Biochemist: The target is a YbaB/EbfC family nucleoid-associated protein from Streptosporangiaceae: MPFDPAKIDLADLDRIRDEAQQTMRRLSGAEGELSSVQGVGSGASGLITVLTDGAGRVTKIDLNPRVTRLDSPTLAEELLRAIGTAQDEAARRTQELLENALGGQLPQQMFDPDRIEALLAESDASFAAFINEKTRRMGIDGGR

The starting minibinder is: RRRLSRRERREIRQMYAAIEAQFLRYAPLAEILRLLGSSDRGDRILEKASRRARSAFRRVRRL

Predicted starting complex, target first:
């Protein structure tokens, strides 16, 4: 959630600091489980198996020798499907672990990377505007 | 060099508090981004937030 910098006082700052520290401790505590997340996908009726890590990076492709009986376009399609399935599973498990670790501290939609970046960009713009206005009023004649 | 009024001191304290609060909101969200699938993405966000906090801090200190 974007915060309003004009509404922060010292008592709020202590609470915000404590909440941020608690969130970081919970993320740190979940890191071991997150680092062990894998995604698994299969294709070509089990002749293709793909593994990913929790970030969705492909770490293993296991091809049964019989996959060479497929024509090249079919093999490529089945491999892409297996990769996609593995990546989707890794993302699901990662999101599930984060939701479990942080369930009451952040809104659930904050586990979408694009939405997080949009929120940070909006918050950064509001913050910059606040600091610019305050420093302008204090450091320069008010004739701006 | 000139002395600051009580109002001006309060405004400066509020600006320091806002700088810290902004960084404190960035750090956990940047870490979530890193864990969700891109350590590079999260690292860049945290580095950017750190640079902006230092820049804002220097600007307020000059008042």
């Amino acid at each position: 959630m974007p915060f309003d910098p004009a509404k922060i006082d010292l008592a709020d700052l202590d609470r915000i600091r404590d909440e941020a520290q608690q969130t970081m401790r919970r993320l740190s505590g979940a890191e071991g489980e997150l680092s062990s997340v894998q995604g698994v996908g299969s294709g070509a009726s089990g002749l293709i198996t793909v593994l990913t890590d929790g970030a969705g990076r492909v770490t293993k492709i296991d091809l049964n020798p019989r996959v060479t009986r497929l024509d090249s376009p079919t093999l490529a399609e089945e491999l892409l499907r297996a990769i996609g399935t593995a990546q989707d599973e890794a993302a699901r498990r990662t999101q599930e672990l984060l939701e479990n670790a942080l369930g009451g501290q952040l809104p659930q939609q904050m586990f979408d990377p694009d939405r997080i970046e949009a929120l940070l960009a909006e918050s950064d713009a509001s913050f910059a505007a606040f600091i610019n206005e305050k420093t302008r009023r204090m450091g320069i004649d008010g004739g701006r | 060099r000139r002395r600051l009024s009580r109002r001006e001191r309060r405004e400066i304290r509020q600006m320091y508090a806002a700088i810290e609060a902004q960084f404190l909101r960035y750090a956990p969200l940047a870490e979530i981004l890193r864990l969700l699938g891109s350590s590079d993405r999260g690292d860049r966000i945290l580095e950017k937030a750190s640079r902006r906090a230092r820049s804002a801090f220097r600007r307020v200190r000059r008042l």

Structural biologist: All structures and outcomes here are predictions, not measurements.

Biochemist: Would the binder hold the target more weakly or more strongly with arginine in place of Leu29?

Structural biologist: Far more weakly, most likely. Leu29 nestles against the target's Met110, Ile116 and Leu120. The candidate has no reliable pose, but a charge presumably suits that greasy patch poorly.

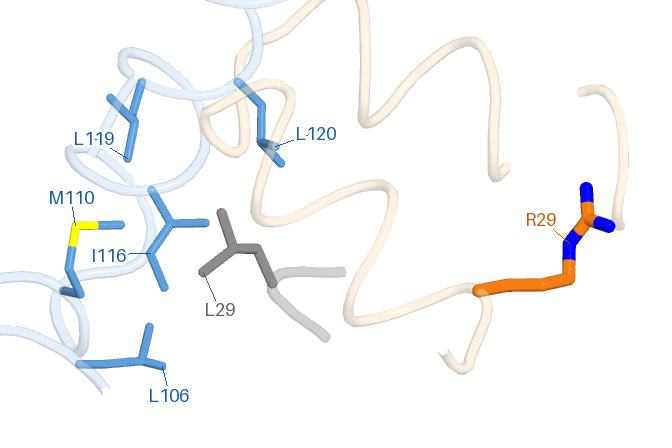
Arginine (orange) in place of Leu29 (gray), overlaid on the baseline pose, with target Met110, Ile116 and Leu120 (blue). Dashes in these pictures mark polar contacts in a single prediction; only those that persist from model to model count as bonds in the text.

Biochemist: What happens to binding with methionine in place of Glu20, isoleucine for Gly37, lysine for Arg59 and glutamate for Val60?

Structural biologist: Predicted binding becomes much weaker. In the baseline, Glu20 forms a salt bridge with target Arg17, and Arg59 hydrogen-bonds to target Asn132 and Thr135. Both could be missed, but the candidate's placement is uncertain.

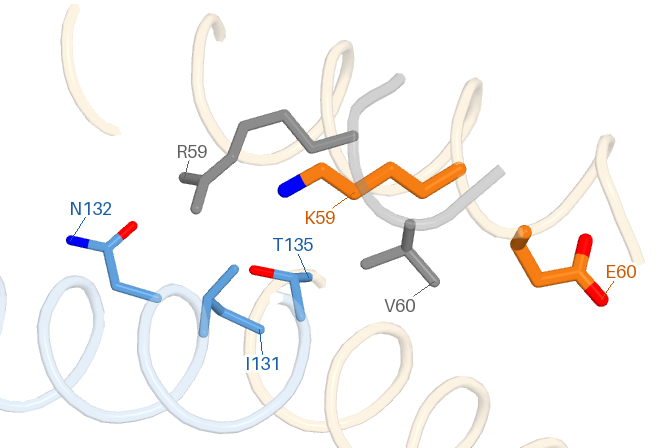
Lysine and glutamate in place of Arg59 and Val60, overlaid on the baseline pose near target Asn132 and Thr135.

Biochemist: Which way does affinity shift with phenylalanine in place of Ala18, tryptophan for Gly37 and methionine for Arg52?

Structural biologist: Downward, the prediction says. Ala18 sits against target Pro5 and Phe130, Gly37 grazes target Ala55, and Arg52 pairs with target Asp124. The rings may crowd the interface, though no dependable pose confirms it.

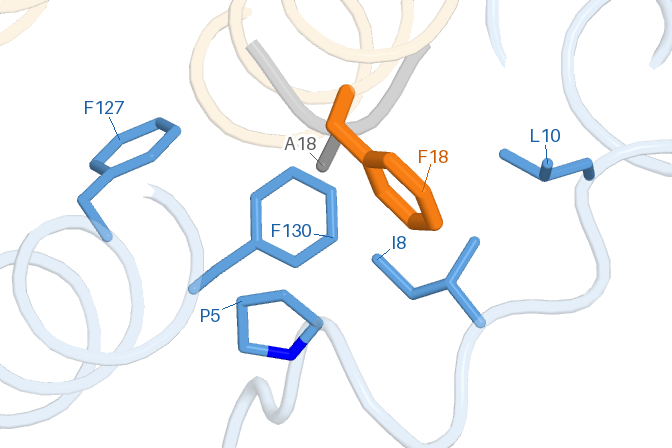
Phenylalanine in place of Ala18, near target Pro5 and Phe130.

Biochemist: Should threonine in place of Arg52 enhance or reduce affinity?

Structural biologist: It is expected to enhance it, making this the baseline. Position 52 trades its salt bridge with target Asp124 for contact with target Phe127, while binder Arg25 gains a hydrogen bond to target Ser123. Threonine's methyl group plausibly suits the aromatic neighbour.

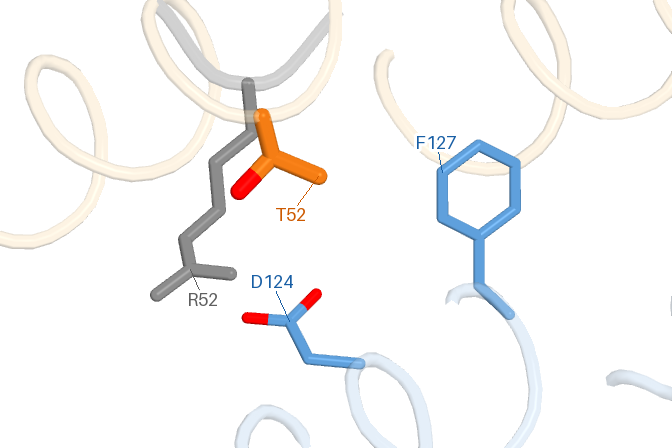
Threonine in place of Arg52, near target Asp124 and Phe127.

Biochemist: Would binding be weaker or stronger with phenylalanine in place of Glu20 and valine for Leu63?

Structural biologist: Weaker, as modelled. Phe20 still touches target Leu13, and Val63 target Met138, but the salt bridge to target Arg17 disappears. That loss is a reasonable suspect, although the swaps come together.

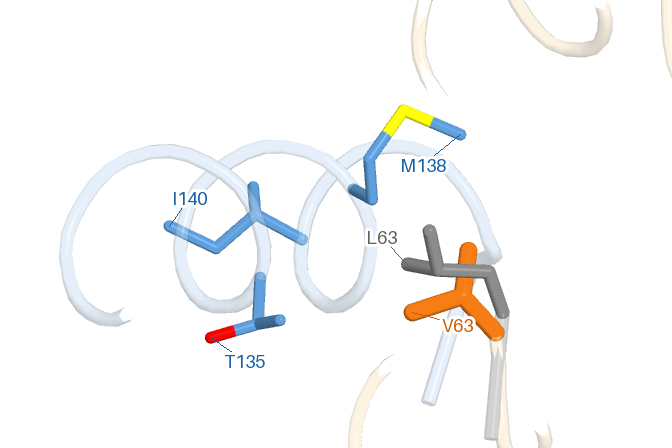
Valine in place of Leu63, near target Met138 and Ile140.

Biochemist: What follows from phenylalanine in place of Gln22, Leu33 and Arg62, plus tyrosine for Leu63?

Structural biologist: Computed binding weakens. Phe22 lies against target Ser123 and Asp124 but cannot hydrogen-bond to them as glutamine does, which may be the cost. Phe33 keeps leucine's partners, position 62 stays unengaged, and Tyr63 lets go of target Met138.

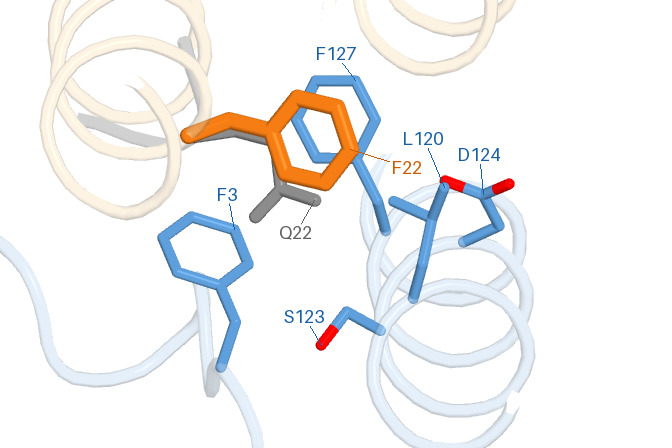
Phenylalanine in place of Gln22, near target Phe3, Ser123 and Asp124.

Biochemist: Where does affinity go with glutamate in place of Met15, lysine for Arg34 and tryptophan for Leu36?

Structural biologist: Sharply downward, by prediction. Met15 rests on target Phe130, Ile131 and Lys134, Arg34 pairs with target Glu31, and Leu36 meets target Leu98, Phe111 and Pro113. Charge at 15 or bulk at 36 could spoil nonpolar packing, but there is no trustworthy pose to check.

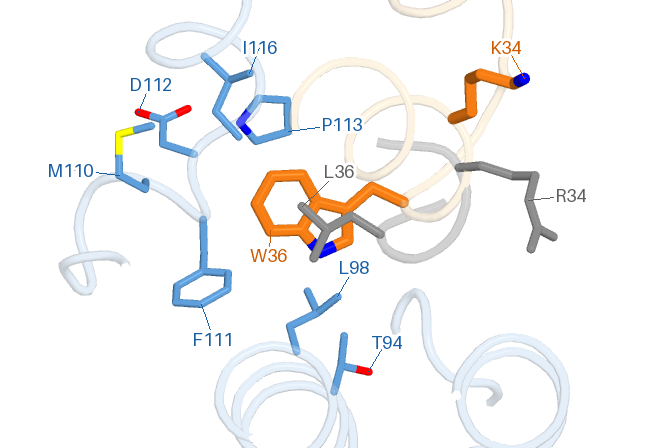
Tryptophan and lysine in place of Leu36 and Arg34, with target Leu98, Phe111 and Pro113.

Biochemist: Is tyrosine in place of Glu20 affinity-enhancing or affinity-reducing?

Structural biologist: Expected to be reducing. Like phenylalanine, tyrosine keeps contact with target Leu13 and forfeits the salt bridge to target Arg17. This swap stands alone, which strengthens the case for a negative charge here.

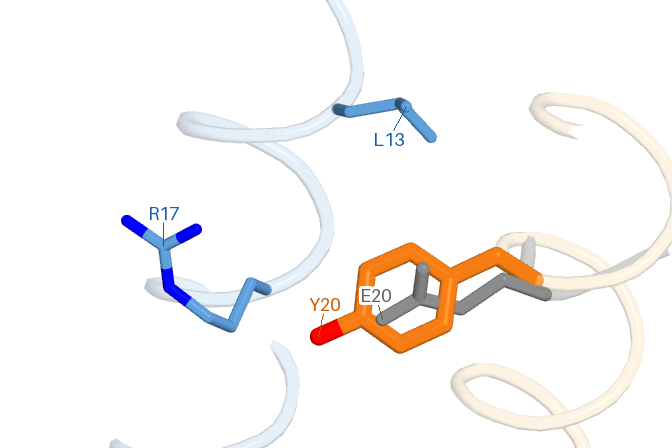
Tyrosine in place of Glu20, near target Leu13 and Arg17.

Biochemist: Would tyrosine in place of Gln14, Leu36 and Arg41 make binding weaker or stronger?

Structural biologist: Much weaker, by prediction. Tyr14 reaches target Leu10 and Leu13, but Tyr36 exchanges target Leu98 and Pro113 for Thr94, and Tyr41 loses the salt bridges to target Asp114 and Glu117. Those losses seem to outweigh the new contacts.

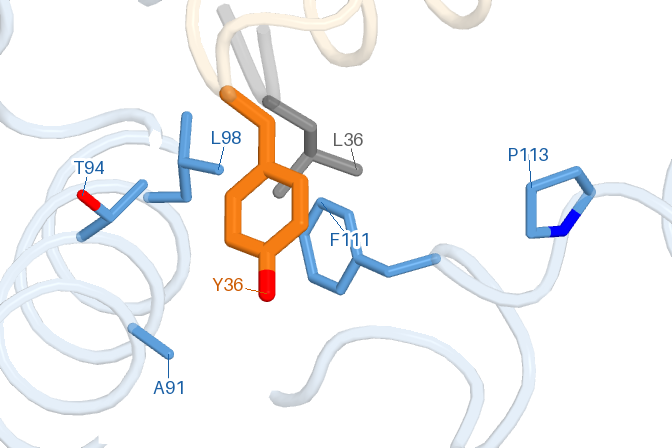
Tyrosine in place of Leu36, near target Thr94, Leu98 and Phe111.

Biochemist: What do methionine in place of Ser38 and leucine for Ile45 do to binding?

Structural biologist: Predicted binding becomes stronger, and both join the baseline. Met38, in the binder's loop, settles against target Pro113, which serine only brushes. Leu45 touches target Leu120 as isoleucine does. The added nonpolar contact may help, but neither swap is isolated.

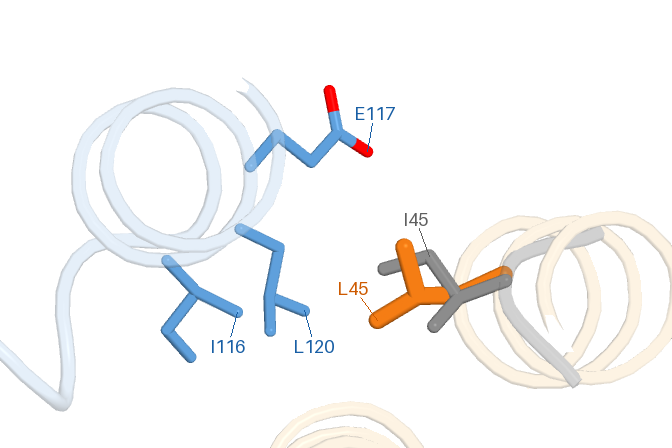
Leucine in place of Ile45, near target Glu117 and Leu120.

Biochemist: Which way does affinity move with aspartate in place of Glu11, valine for Ile12 and Leu33, and alanine for Ser39?

Structural biologist: Upward, as computed, so all carry forward. Asp11 keeps the salt bridge to target Lys134 and now also leans on it. Val12 retains target Met138, Val33 retains target Pro113 and Ile116, and position 39 remains free. Shorter side chains may fit more snugly, but such similar contacts explain little.

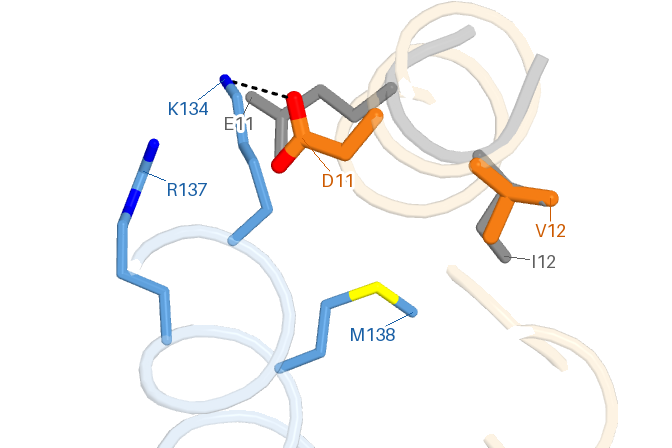
Aspartate and valine in place of Glu11 and Ile12, near target Lys134 and Met138.

Biochemist: Should isoleucine in place of Met15, valine for Leu24 and tyrosine for Arg34 enhance or reduce affinity?

Structural biologist: A large reduction is expected. Ile15 loses target Thr135, and Val24 loses target Arg17 and Ala20; position 34 has no lasting contact either way. The beta-branched replacements have less reach and favor helices less, which may loosen the binder's first helix.

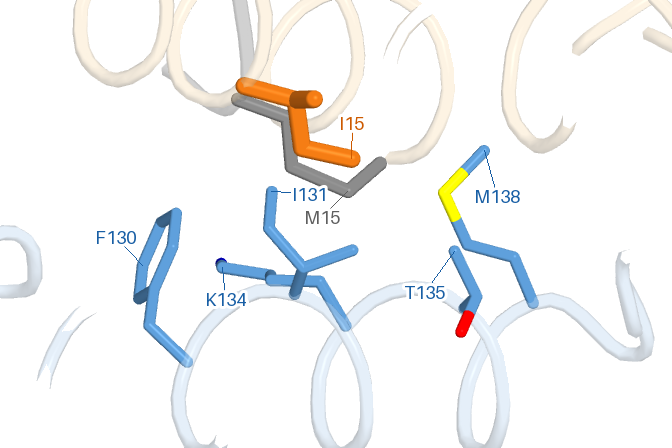
Isoleucine in place of Met15, near target Ile131, Lys134 and Thr135.

Biochemist: Is binding weaker or stronger with glutamine in place of Arg2 and Ala18, phenylalanine for Leu24 and valine for Leu45?

Structural biologist: Far weaker, as modelled. Phe24 loses target Ile16, and Val45 loses target Leu120. Gln18 adds contacts but brings a polar group among target Pro5, Ile8, Phe127 and Phe130. Any of these could hurt, whereas Arg2 has little contact to lose.

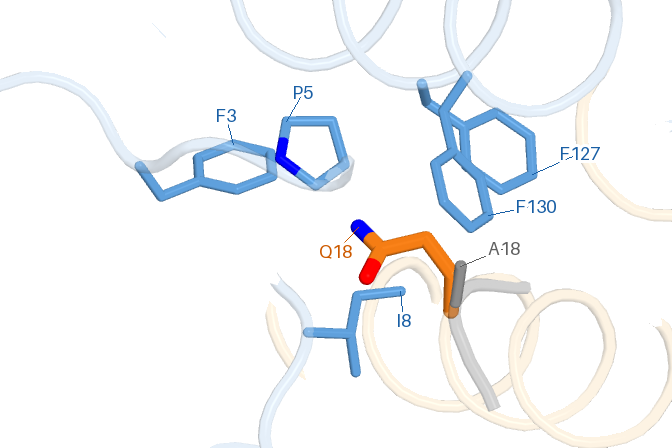
Glutamine in place of Ala18, near target Pro5, Ile8, Phe127 and Phe130.

Biochemist: How does binding respond to serine in place of Arg1, aspartate for Gln14 and phenylalanine for Arg25?

Structural biologist: It is predicted to strengthen, and this candidate becomes the baseline. Arg25 rests on target Phe3, whereas Phe25 also reaches target Pro2, Leu119, Leu120 and Ser123. Asp14 gives up glutamine's hydrogen bonds, and position 1 stays clear of the target. A ring filling that largely nonpolar site is a plausible explanation, though the swaps cannot be separated.

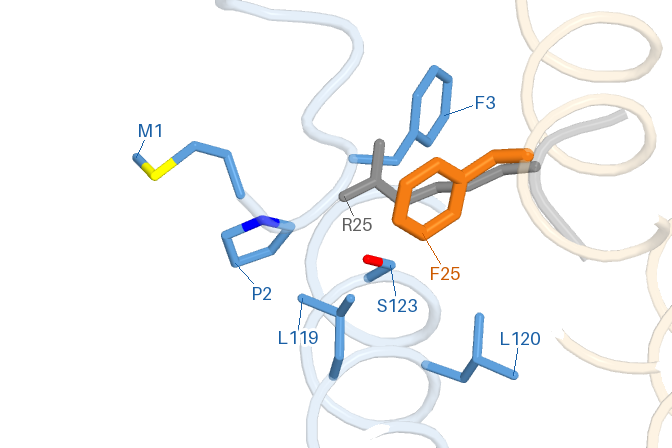
Phenylalanine in place of Arg25, near target Pro2, Phe3, Leu119 and Leu120.

Biochemist: Where does affinity head with threonine in place of Ala21, tyrosine for Gln22 and tryptophan for Val33 and Arg34?

Structural biologist: Downward, by prediction. Thr21 adds target Ile16, Tyr22 keeps a hydrogen bond to target Asp124, and Trp34 finds no steady partner. However, Trp33 loses target Pro113 and binder Phe25 slips off target Leu120, so added bulk may disturb the fit.

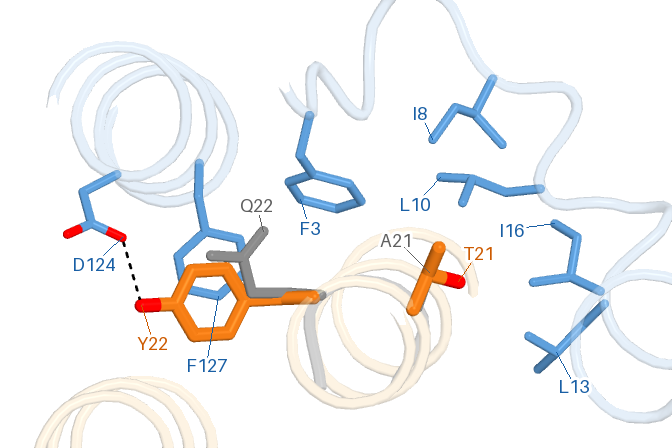
Tyrosine and threonine in place of Gln22 and Ala21, near target Phe3, Ile16 and Asp124.

Biochemist: Is tyrosine in place of Ala18, with phenylalanine for Leu29, affinity-enhancing or affinity-reducing?

Structural biologist: Expected to be strongly reducing. Both keep their old partners, while Tyr18 adds target Pro5 and Phe29 adds target Leu106, Met110, Ile116 and Leu119. The contacts don't explain the drop; perhaps the rings are too large.

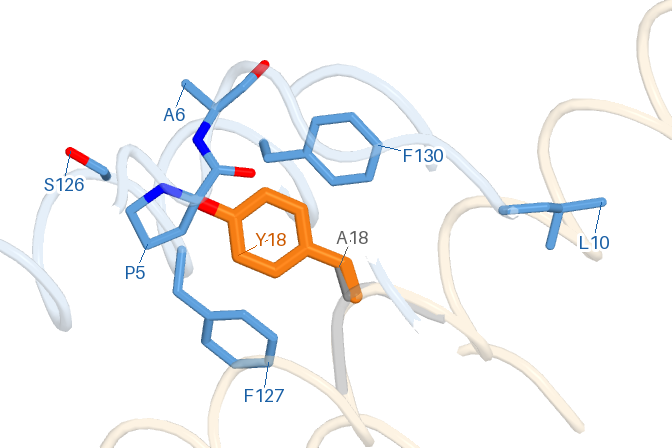
Tyrosine in place of Ala18, near target Pro5, Phe127 and Phe130.

Biochemist: Which design comes out best overall?

Structural biologist: The baseline carrying Ser1, Asp11, Val12, Asp14, Phe25, Val33, Met38, Ala39, Leu45 and Thr52. It has a confidently modelled interface and is predicted to bind far better than the start: SRRLSRRERRDVRDMYAAIEAQFLFYAPLAEIVRLLGMADRGDRLLEKASRTARSAFRRVRRL

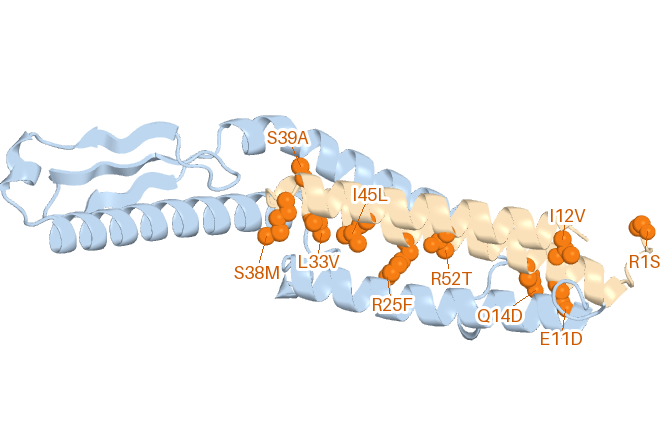
The final complex, with the target pale blue, the binder pale orange and side chains changed from the start as orange spheres.

Biochemist: So what does this target want from a binder?

Structural biologist: The predictions favor a long, mostly nonpolar face on the binder's first helix. That means methionine at 15 against target Ile131, leucines at 24, 29 and 36 against target Ile16, Leu120 and Leu98 respectively, and phenylalanine at 25 beside target Phe3. Compact side chains suit 18, 33 and 52, with methionine at 38 covering target Pro113.

They also favor matched polar partners: acids at 11 and 20 for target Lys134 and Arg17, glutamine at 22 for target Asp124, and arginine at 41 for target Asp114 and Glu117.

Single swaps argue against arginine at 29 and tyrosine at 20. Less directly, combined swaps argue against charge at 15, beta-branching at 15 or 24, and rings at 18, 22, 29, 33 or 36, even where a ring touches more of the target.